Mutating a minibinder against a Flavobacteriaceae DUF6265 protein

The surface under this binder was a stretch of β-strands and neighboring loops, with exposed hydrophobic side chains among charged and polar ones. It belonged to a DUF6265 domain-containing protein from Flavobacteriaceae, and the binder was a 94-residue miniprotein.

Target sequence: MKKVYPLLFLMALFTVQSCAQDNKLRFLEGTWKVENKETYEEWKADGKDGLTGRSYRIRDGKEITTERLQIRKDKKDIIYTATVLNQNQGKGIDFKLNREIKEVFAFENPEHDFPKKIIYTQIGDNKLQVKVLGENDKGFILTMIKQ

Starting binder sequence: QENELQIFDSESDARKFFDSEMKNLGEKVKERLEKLVEMLKNNEEEFEEKQDELFDELVKEMKEENEGGKESEAKLRSRARFLIALIFQMFDDQ

Modelled complex:
């Protein structure tokens, strides 16, 4: 009749695992520049568990925002939302984090036309790779440097 | 004849993929894409403002070329989005 500790043990393991993975996304905070381009991605904390961001270009010394970005928790899921200005009638597109992939942050939406995957890989303290992939994993990779 | 998984990280690679996609398109779609490339070069703001309209016209012309063809509309839309993304990658930092 003393079966309480297995349940508490499972809850503790679940909680620790969830917190560890969520905390790893905090490395995105800051401003990142695409190598050799005046294209930037900026992320800020948004409450306890989320991030808000944007993509922008610099033209003639002025910032021109091209996308609004968000990462949030939705129950057990981590959702990446991209809203490309002047695409999809301004509708945000959601991508779900694939938790089965451990060493990168792969956000997936197989129902979207392009991209279907957005994959963030940290290459050290100040360098980030972003893969933007469509059908058959065809797409491109961006290298971004922290500013 | 396969569309192999290809990842590229430079403007010259984006140009190569765009040129490769162009080879498999009919004349009307090629002409549309050339106009999109020219518009982005000469008037980036107009291109970005009209993206949904430009996308819809590209898809329409690709559907006309695919009349009785094998590709679904969903695949044609995916190809059109990819082509537009390639155009942006070719000229983003000029």
């Amino acid at each position: 009749m003393k079966k309480v500790y297995p349940l508490l043990f499972l809850m503790a393991l679940f909680t620790v695992q969830s917190c560890a993975q969520d905390n790893k996304l905090r490395f995105l905070e800051g401003t990142w520049k695409v190598e050799n381009k005046e294209t930037y991605e900026e992320w800020k904390a948004d409450g306890k568990d989320g991030l808000t961001g944007r993509s922008y270009r610099i033209r003639d010394g002025k910032e021109i925002t091209t996308e609004r970005l968000q990462i949030r928790k939705d129950k057990k899921d981590i959702i990446y939302t991209a809203t490309v200005l002047n695409q999809n009638q301004g509708k945000g597109i959601d991508f779900k984090l694939n938790r089965e992939i451990k060493e990168v942050f792969a956000f997936e939406n197989p129902e979207h036309d392009f991209p279907k995957k957005i994959i963030y890989t940290q290459i050290g303290d100040n360098k980030l790779q972003v893969k933007v992939l469509g059908e058959n994993d065809k797409g491109f990779i961006l290298t971004m440097i922290k500013q | 004849q396969e569309n192999e998984l290809q990842i590229f990280d430079s403007e010259s690679d984006a140009r190569k993929f765009f040129d490769s996609e162009m080879k498999n398109l009919g004349e009307k779609v090629k002409e549309r894409l050339e106009k999109l490339v020219e518009m982005l070069k000469n008037n980036e703001e107009e291109f970005e403002e009209k993206q949904d309209e430009l996308f819809d016209e590209l898809v329409k012309e690709m559907k006309e070329e695919n009349e009785g063809g094998k590709e679904s509309e969903a695949k044609l839309r995916s190809r059109a989005r990819f082509l537009i993304a390639l155009i942006f990658q070719m000229f983003d930092d000029q």

At the outset, the binder's short strand paired with the target's backbone at G139 and I141. Its third helix faced target R57, R59 and the loop around Q87, while its fourth lay across target D113, F114 and F140. All structures and outcomes here came from computational prediction, and none was tested experimentally. Each variant was built on the best design so far, called the baseline, and compared with it.

1. The first variant carried R32K in the binder's second helix, where the arginine had no lasting contact with the target. The mutation was predicted to be neutral. The lysine also stayed clear, although binder D93 picked up a contact with target E38. Exchanging positive side chains away from the interface probably mattered little, and the baseline stayed as it was.

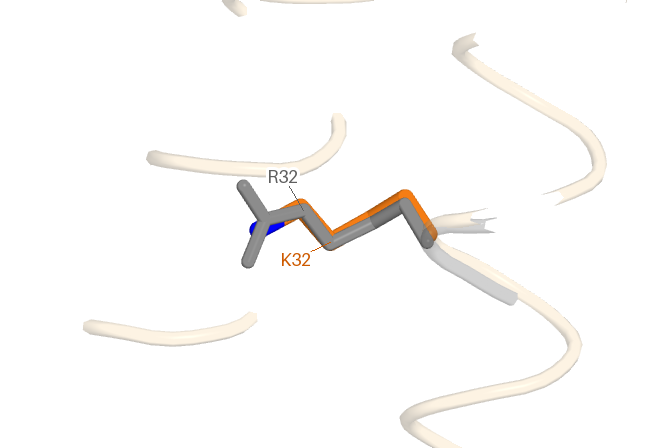
R32K in close-up, with the old side chain gray and the new one orange; target residues, blue in these views, are too distant to appear here. Throughout, dashed lines are the polar contacts of just the one model drawn; a bond that most other predictions lack is treated as absent in the text.

2. Next came D52L and S78D. Binder D52, in the third helix, had rested against target Q87 and hydrogen-bonded to the backbone of target N88 and Q89. Binder S78, in the fourth, had bonded to the backbone of target D113. Predicted affinity was far lower, and the binder could no longer be placed reliably. Leucine's side chain cannot form hydrogen bonds, and the new aspartate may have been repelled by D113. Either could have been responsible, and both were dropped.

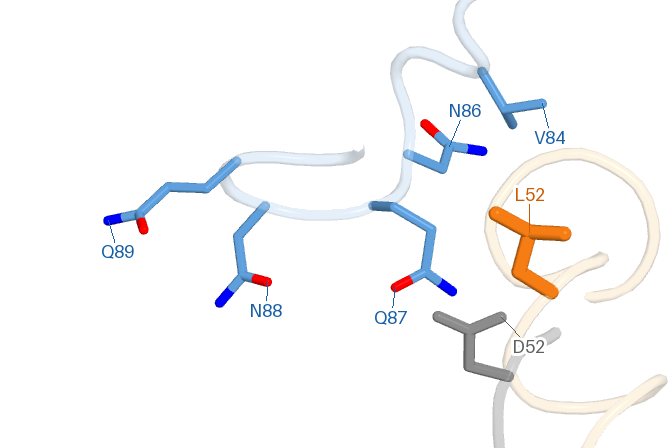
D52L, with target residues V84, N86, Q87, N88 and Q89.

3. F17M in the first helix was paired with E49A in the third. The phenylalanine had only grazed target G139, and the glutamate had only grazed target N86. The calculation favored this variant, which became the baseline. Binder M17 made no persistent target contact, and A49 still just brushed N86. The contacts did not explain the gain, and neither mutation could be credited alone.

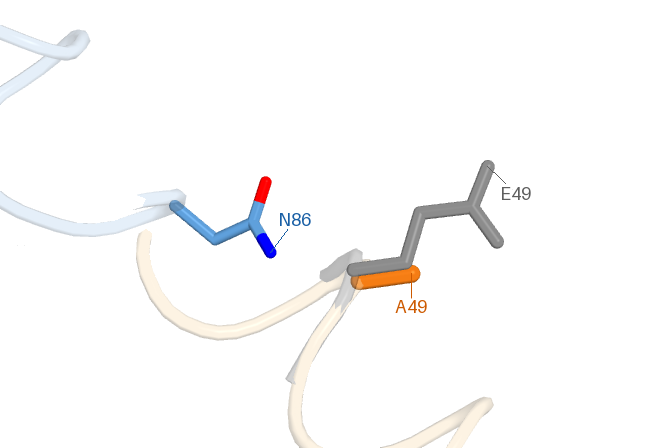
E49A, with target residue N86.

4. Q89R changed a glutamine in the binder's fourth helix that had hydrogen-bonded to target K37 and leaned on target F140. It was predicted to boost binding and was carried forward. The arginine kept the F140 contact but lost the hydrogen bond. Its long side chain and flat, charged tip may have suited the aromatic ring better, though the contacts alone did not establish that.

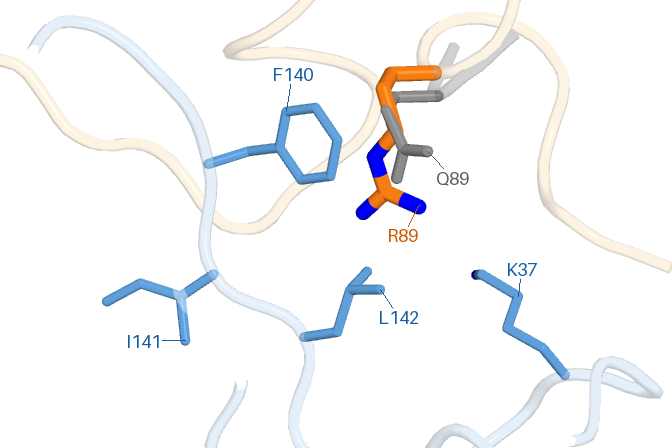
Q89R, with target residues K37, F140, I141 and L142.

5. F82A and A85F moved an aromatic ring one turn along the fourth helix. In the baseline, binder F82 lay against target F114, K138 and G139, and binder A85 also met F114. The result was a large predicted loss, with no dependable model of the complex. Removing one ring may have left a hollow, and adding the other may have crowded F114. This variant could not separate those effects and was set aside.

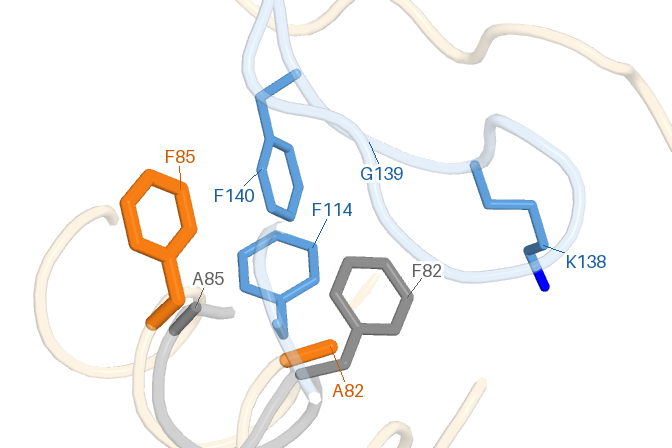
F82A and A85F, with target residues F114, K138, G139 and F140.

6. In the binder's strand, Q6K replaced a residue whose backbone was hydrogen-bonded to that of target G139. Predicted affinity was essentially unchanged. The lysine preserved that pairing and added a hydrogen bond to the backbone of target N136. Because the original contact ran through the main chain, the side chain's identity probably mattered little. The baseline kept Q6.

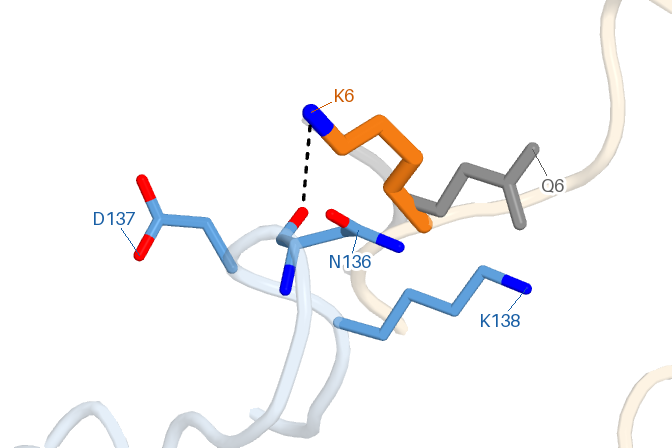
Q6K, with target residues N136, D137 and K138.

7. One position along, I7Y altered an isoleucine nestled among target K131, L133, F140 and I141. The mutation was predicted to be deleterious and was not kept. Of those partners, tyrosine retained only F140, and binder Q6 and F8 lost their backbone bonds to target G139. A new salt bridge between binder D92 and target K37 did not make up for this. The larger ring probably fitted poorly and disturbed the strand pairing.

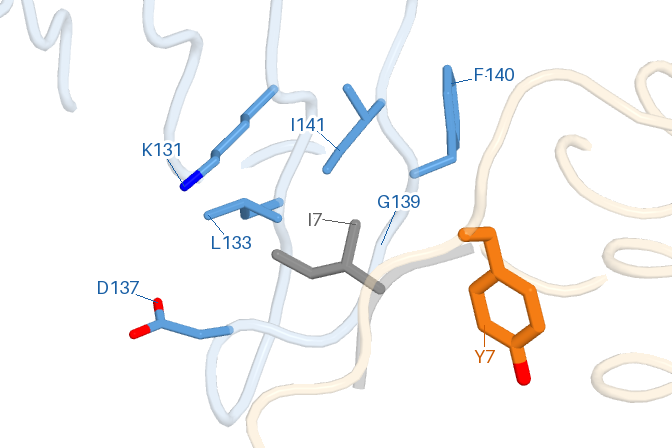
I7Y, with target residues K131, L133, D137, G139, F140 and I141.

8. E44S and F55L both fell in the third helix. Binder E44 had formed salt bridges with target R57 and R59, while F55 had only skimmed target D113. The calculation showed no clear preference, so the baseline stood. The serine gave up the bridges and just reached R59, the leucine still skimmed D113, and binder R81 lost contact with target Q87. The bridges appeared dispensable here, perhaps because exposed charges interact nearly as well with water.

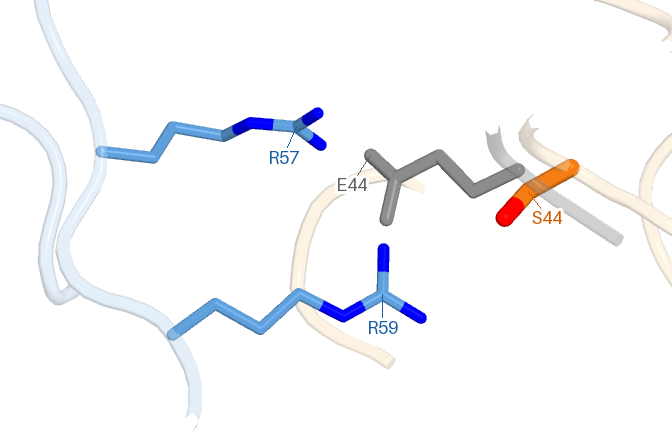
E44S, with target residues R57 and R59.

9. F82L and R89P changed the fourth helix, where the phenylalanine had touched target F114, K138 and G139 and the arginine had touched target F140. The pair was predicted to diminish binding sharply and was discarded. Leucine held only F114, and proline made just a glancing contact with target K37. The binder seemed to shift: its strand lost contacts with target L133, G139 and F140, while its F88 and D92 reached target R57 and R59. A smaller side chain at 82 and a helix-breaking proline were both plausible causes.

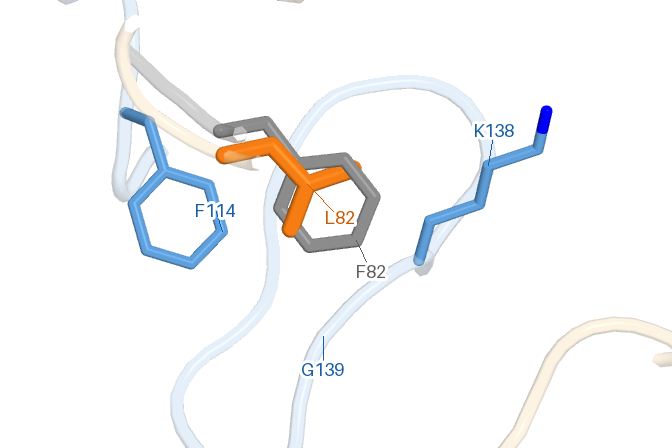
F82L, with target residues F114, K138 and G139.

10. E44P and F55A revisited the binder's glutamate that bridged to target R57 and R59 and its phenylalanine at the fringe of target D113. This variant was disfavored by the calculation and left behind. Proline scarcely reached R59, alanine had no regular target contact, and binder D92 left target K37 for a salt bridge with R57. Since serine had given up the same bridges without a net cost, the likelier causes were proline's backbone constraints or the loss of hydrophobic bulk at 55.

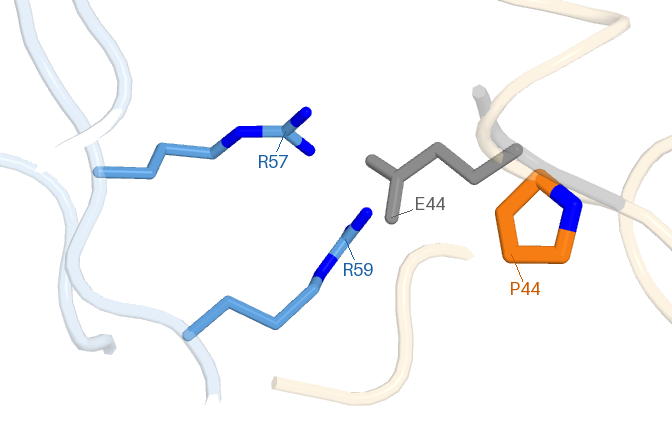
E44P, with target residues R57 and R59.

11. I7S was combined with D92E. Binder I7 had sat among target K131, L133, F140 and I141, and D92, in the binder's closing loop, had touched target K37. Predicted affinity was lower, and neither mutation was retained. The glutamate still touched K37, but serine kept only I141, and the strand's backbone bonds to target G139 disappeared. The resemblance to I7Y suggested that position 7 was the main cause, although this variant did not isolate it.

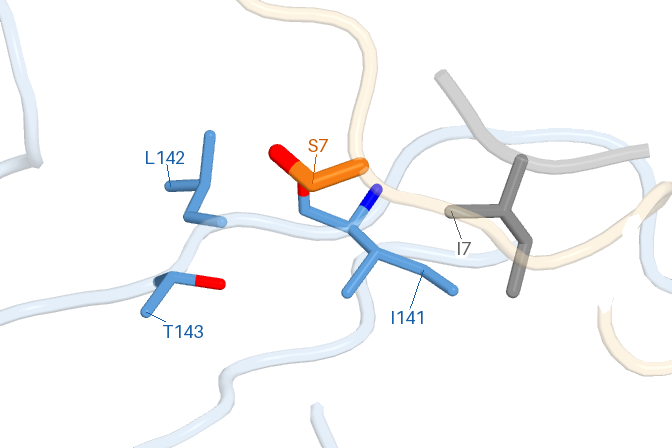
I7S, with the old binder overlaid on the new pose, and target residues I141, L142 and T143.

12. F82A was then made alone, removing the binder's ring from target F114, K138 and G139. It was predicted to be strongly deleterious, and no trustworthy bound arrangement emerged. This mutation was therefore enough for a loss like that of variant 5, leaving the effect of A85F unknown. The ring probably anchored the fourth helix to the target, and the baseline kept it.

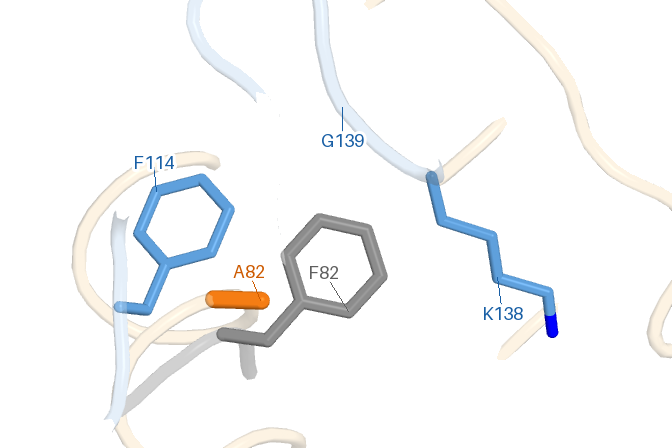
F82A, with target residues F114, K138 and G139.

13. L5F and E11Q flanked the binder's strand. The leucine, in a loop, had rested on target D137, and the glutamate, in the first helix, had lightly touched target K37. Together they gave a predicted loss and were dropped. Neither new residue held a target contact, binder Q6 lost its bond to target G139, and binder I7 left target L133 and I141. The bulkier ring or the missing negative charge may have unsettled the strand.

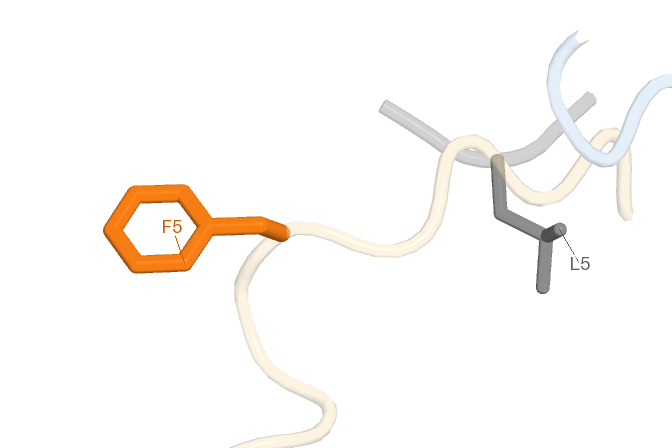
L5F, with the old binder overlaid on the new pose and no target residue near enough to draw.

14. F8M came with D92W. Binder F8 had made backbone bonds to target G139 and I141 and lain against G139 and F140, while D92 had touched only target K37. Predicted affinity was higher, and this became the baseline. Methionine preserved the strand contacts. Tryptophan spread across target V34, K37, T39 and L142, hydrogen-bonding to T39 and, through the backbone, to K37. Binder A85 and L86 also reached F140. Covering more nonpolar surface was a plausible benefit, but the two mutations shared the credit.

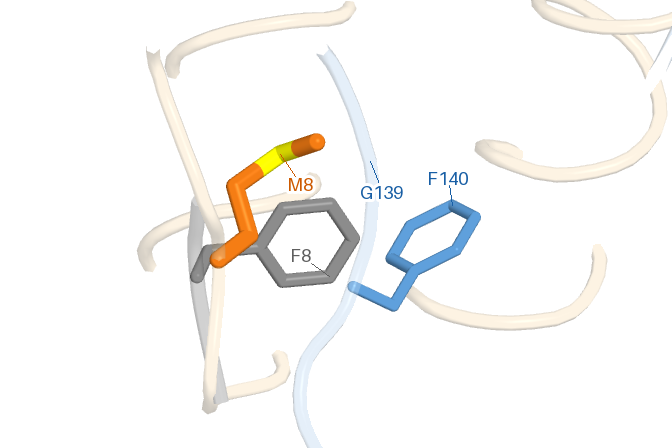
F8M, with target residues G139 and F140.

15. M8F restored the phenylalanine while keeping W92. The binder's methionine had paired with target G139 and I141 and touched F140. The reversal was predicted to diminish binding, so M8 stayed. Phenylalanine made the same local contacts, but binder W92 lost its backbone bond to target K37, and D93 lost its bond to the backbone of target E38. Methionine thus contributed in this setting, perhaps because its flexibility let the closing loop settle against the target.

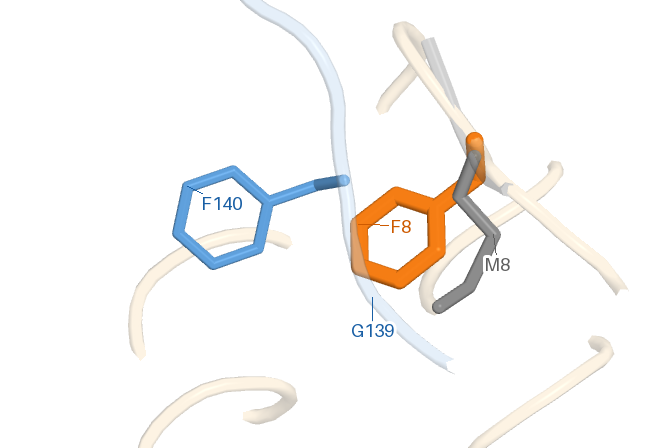
M8F, with target residues G139 and F140.

16. E44P was paired with W92E. Binder E44 had bridged to target R57 and R59, and W92 had covered target V34, K37, T39 and L142. The calculation strongly disfavored this variant, and it was not adopted. Proline lost the bridges, though binder E48 gained one with R59, and E92 kept only a hydrogen bond to T39. Uncovering the nonpolar patch probably accounted for much of the loss, but proline may have added to it.

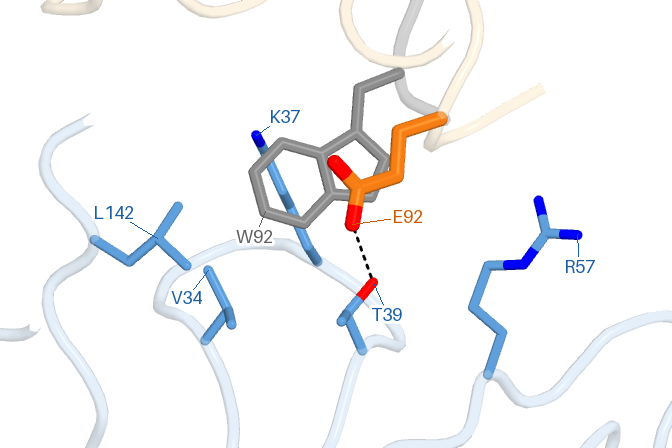
W92E, with target residues V34, K37, T39, R57 and L142.

The best design overall was variant 14, carrying F8M, F17M, E49A, Q89R and D92W. Its complex was modelled with confidence, and its predicted affinity was far higher than that of the starting binder.

Final binder sequence: QENELQIMDSESDARKMFDSEMKNLGEKVKERLEKLVEMLKNNEEEFEAKQDELFDELVKEMKEENEGGKESEAKLRSRARFLIALIFRMFWDQ

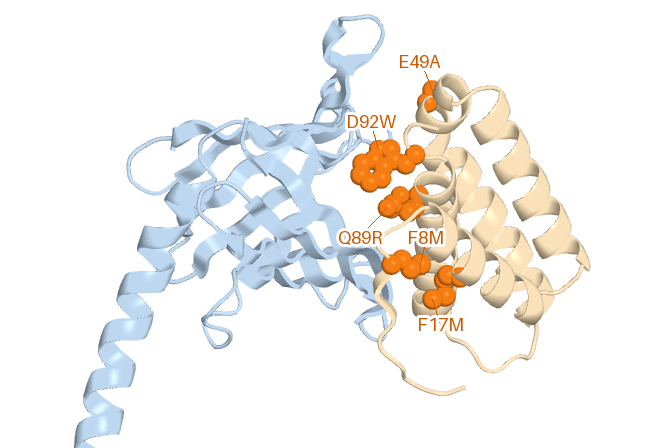
The whole final complex, with the target pale blue, the binder pale orange and the side chains that differ from the start as orange spheres.

Taken together, the predictions favored a binder strand paired with target G139 and I141, with well-fitting hydrophobic side chains around target F114 and F140. The clearest needs were phenylalanine at binder position 82 and a compact, branched isoleucine at 7. Arginine was preferred to glutamine at 89, despite the nearby positive charge of target K37. Tryptophan at 92 appeared to suit the patch around target V34 and L142, and alongside it methionine was preferred to phenylalanine at 8.

Among the binder's polar contacts, the predictions supported keeping D52 and S78 to hydrogen-bond with the target's loops, although these were only changed together. The side chain at 6 and the salt bridges from 44 seemed more negotiable. The changes to avoid were shrinking F82, putting a bulky ring or a small polar residue at 7, and otherwise disturbing the strand pairing. Helical prolines and a return to an acidic residue at 92 also accompanied predicted losses, though neither was examined alone.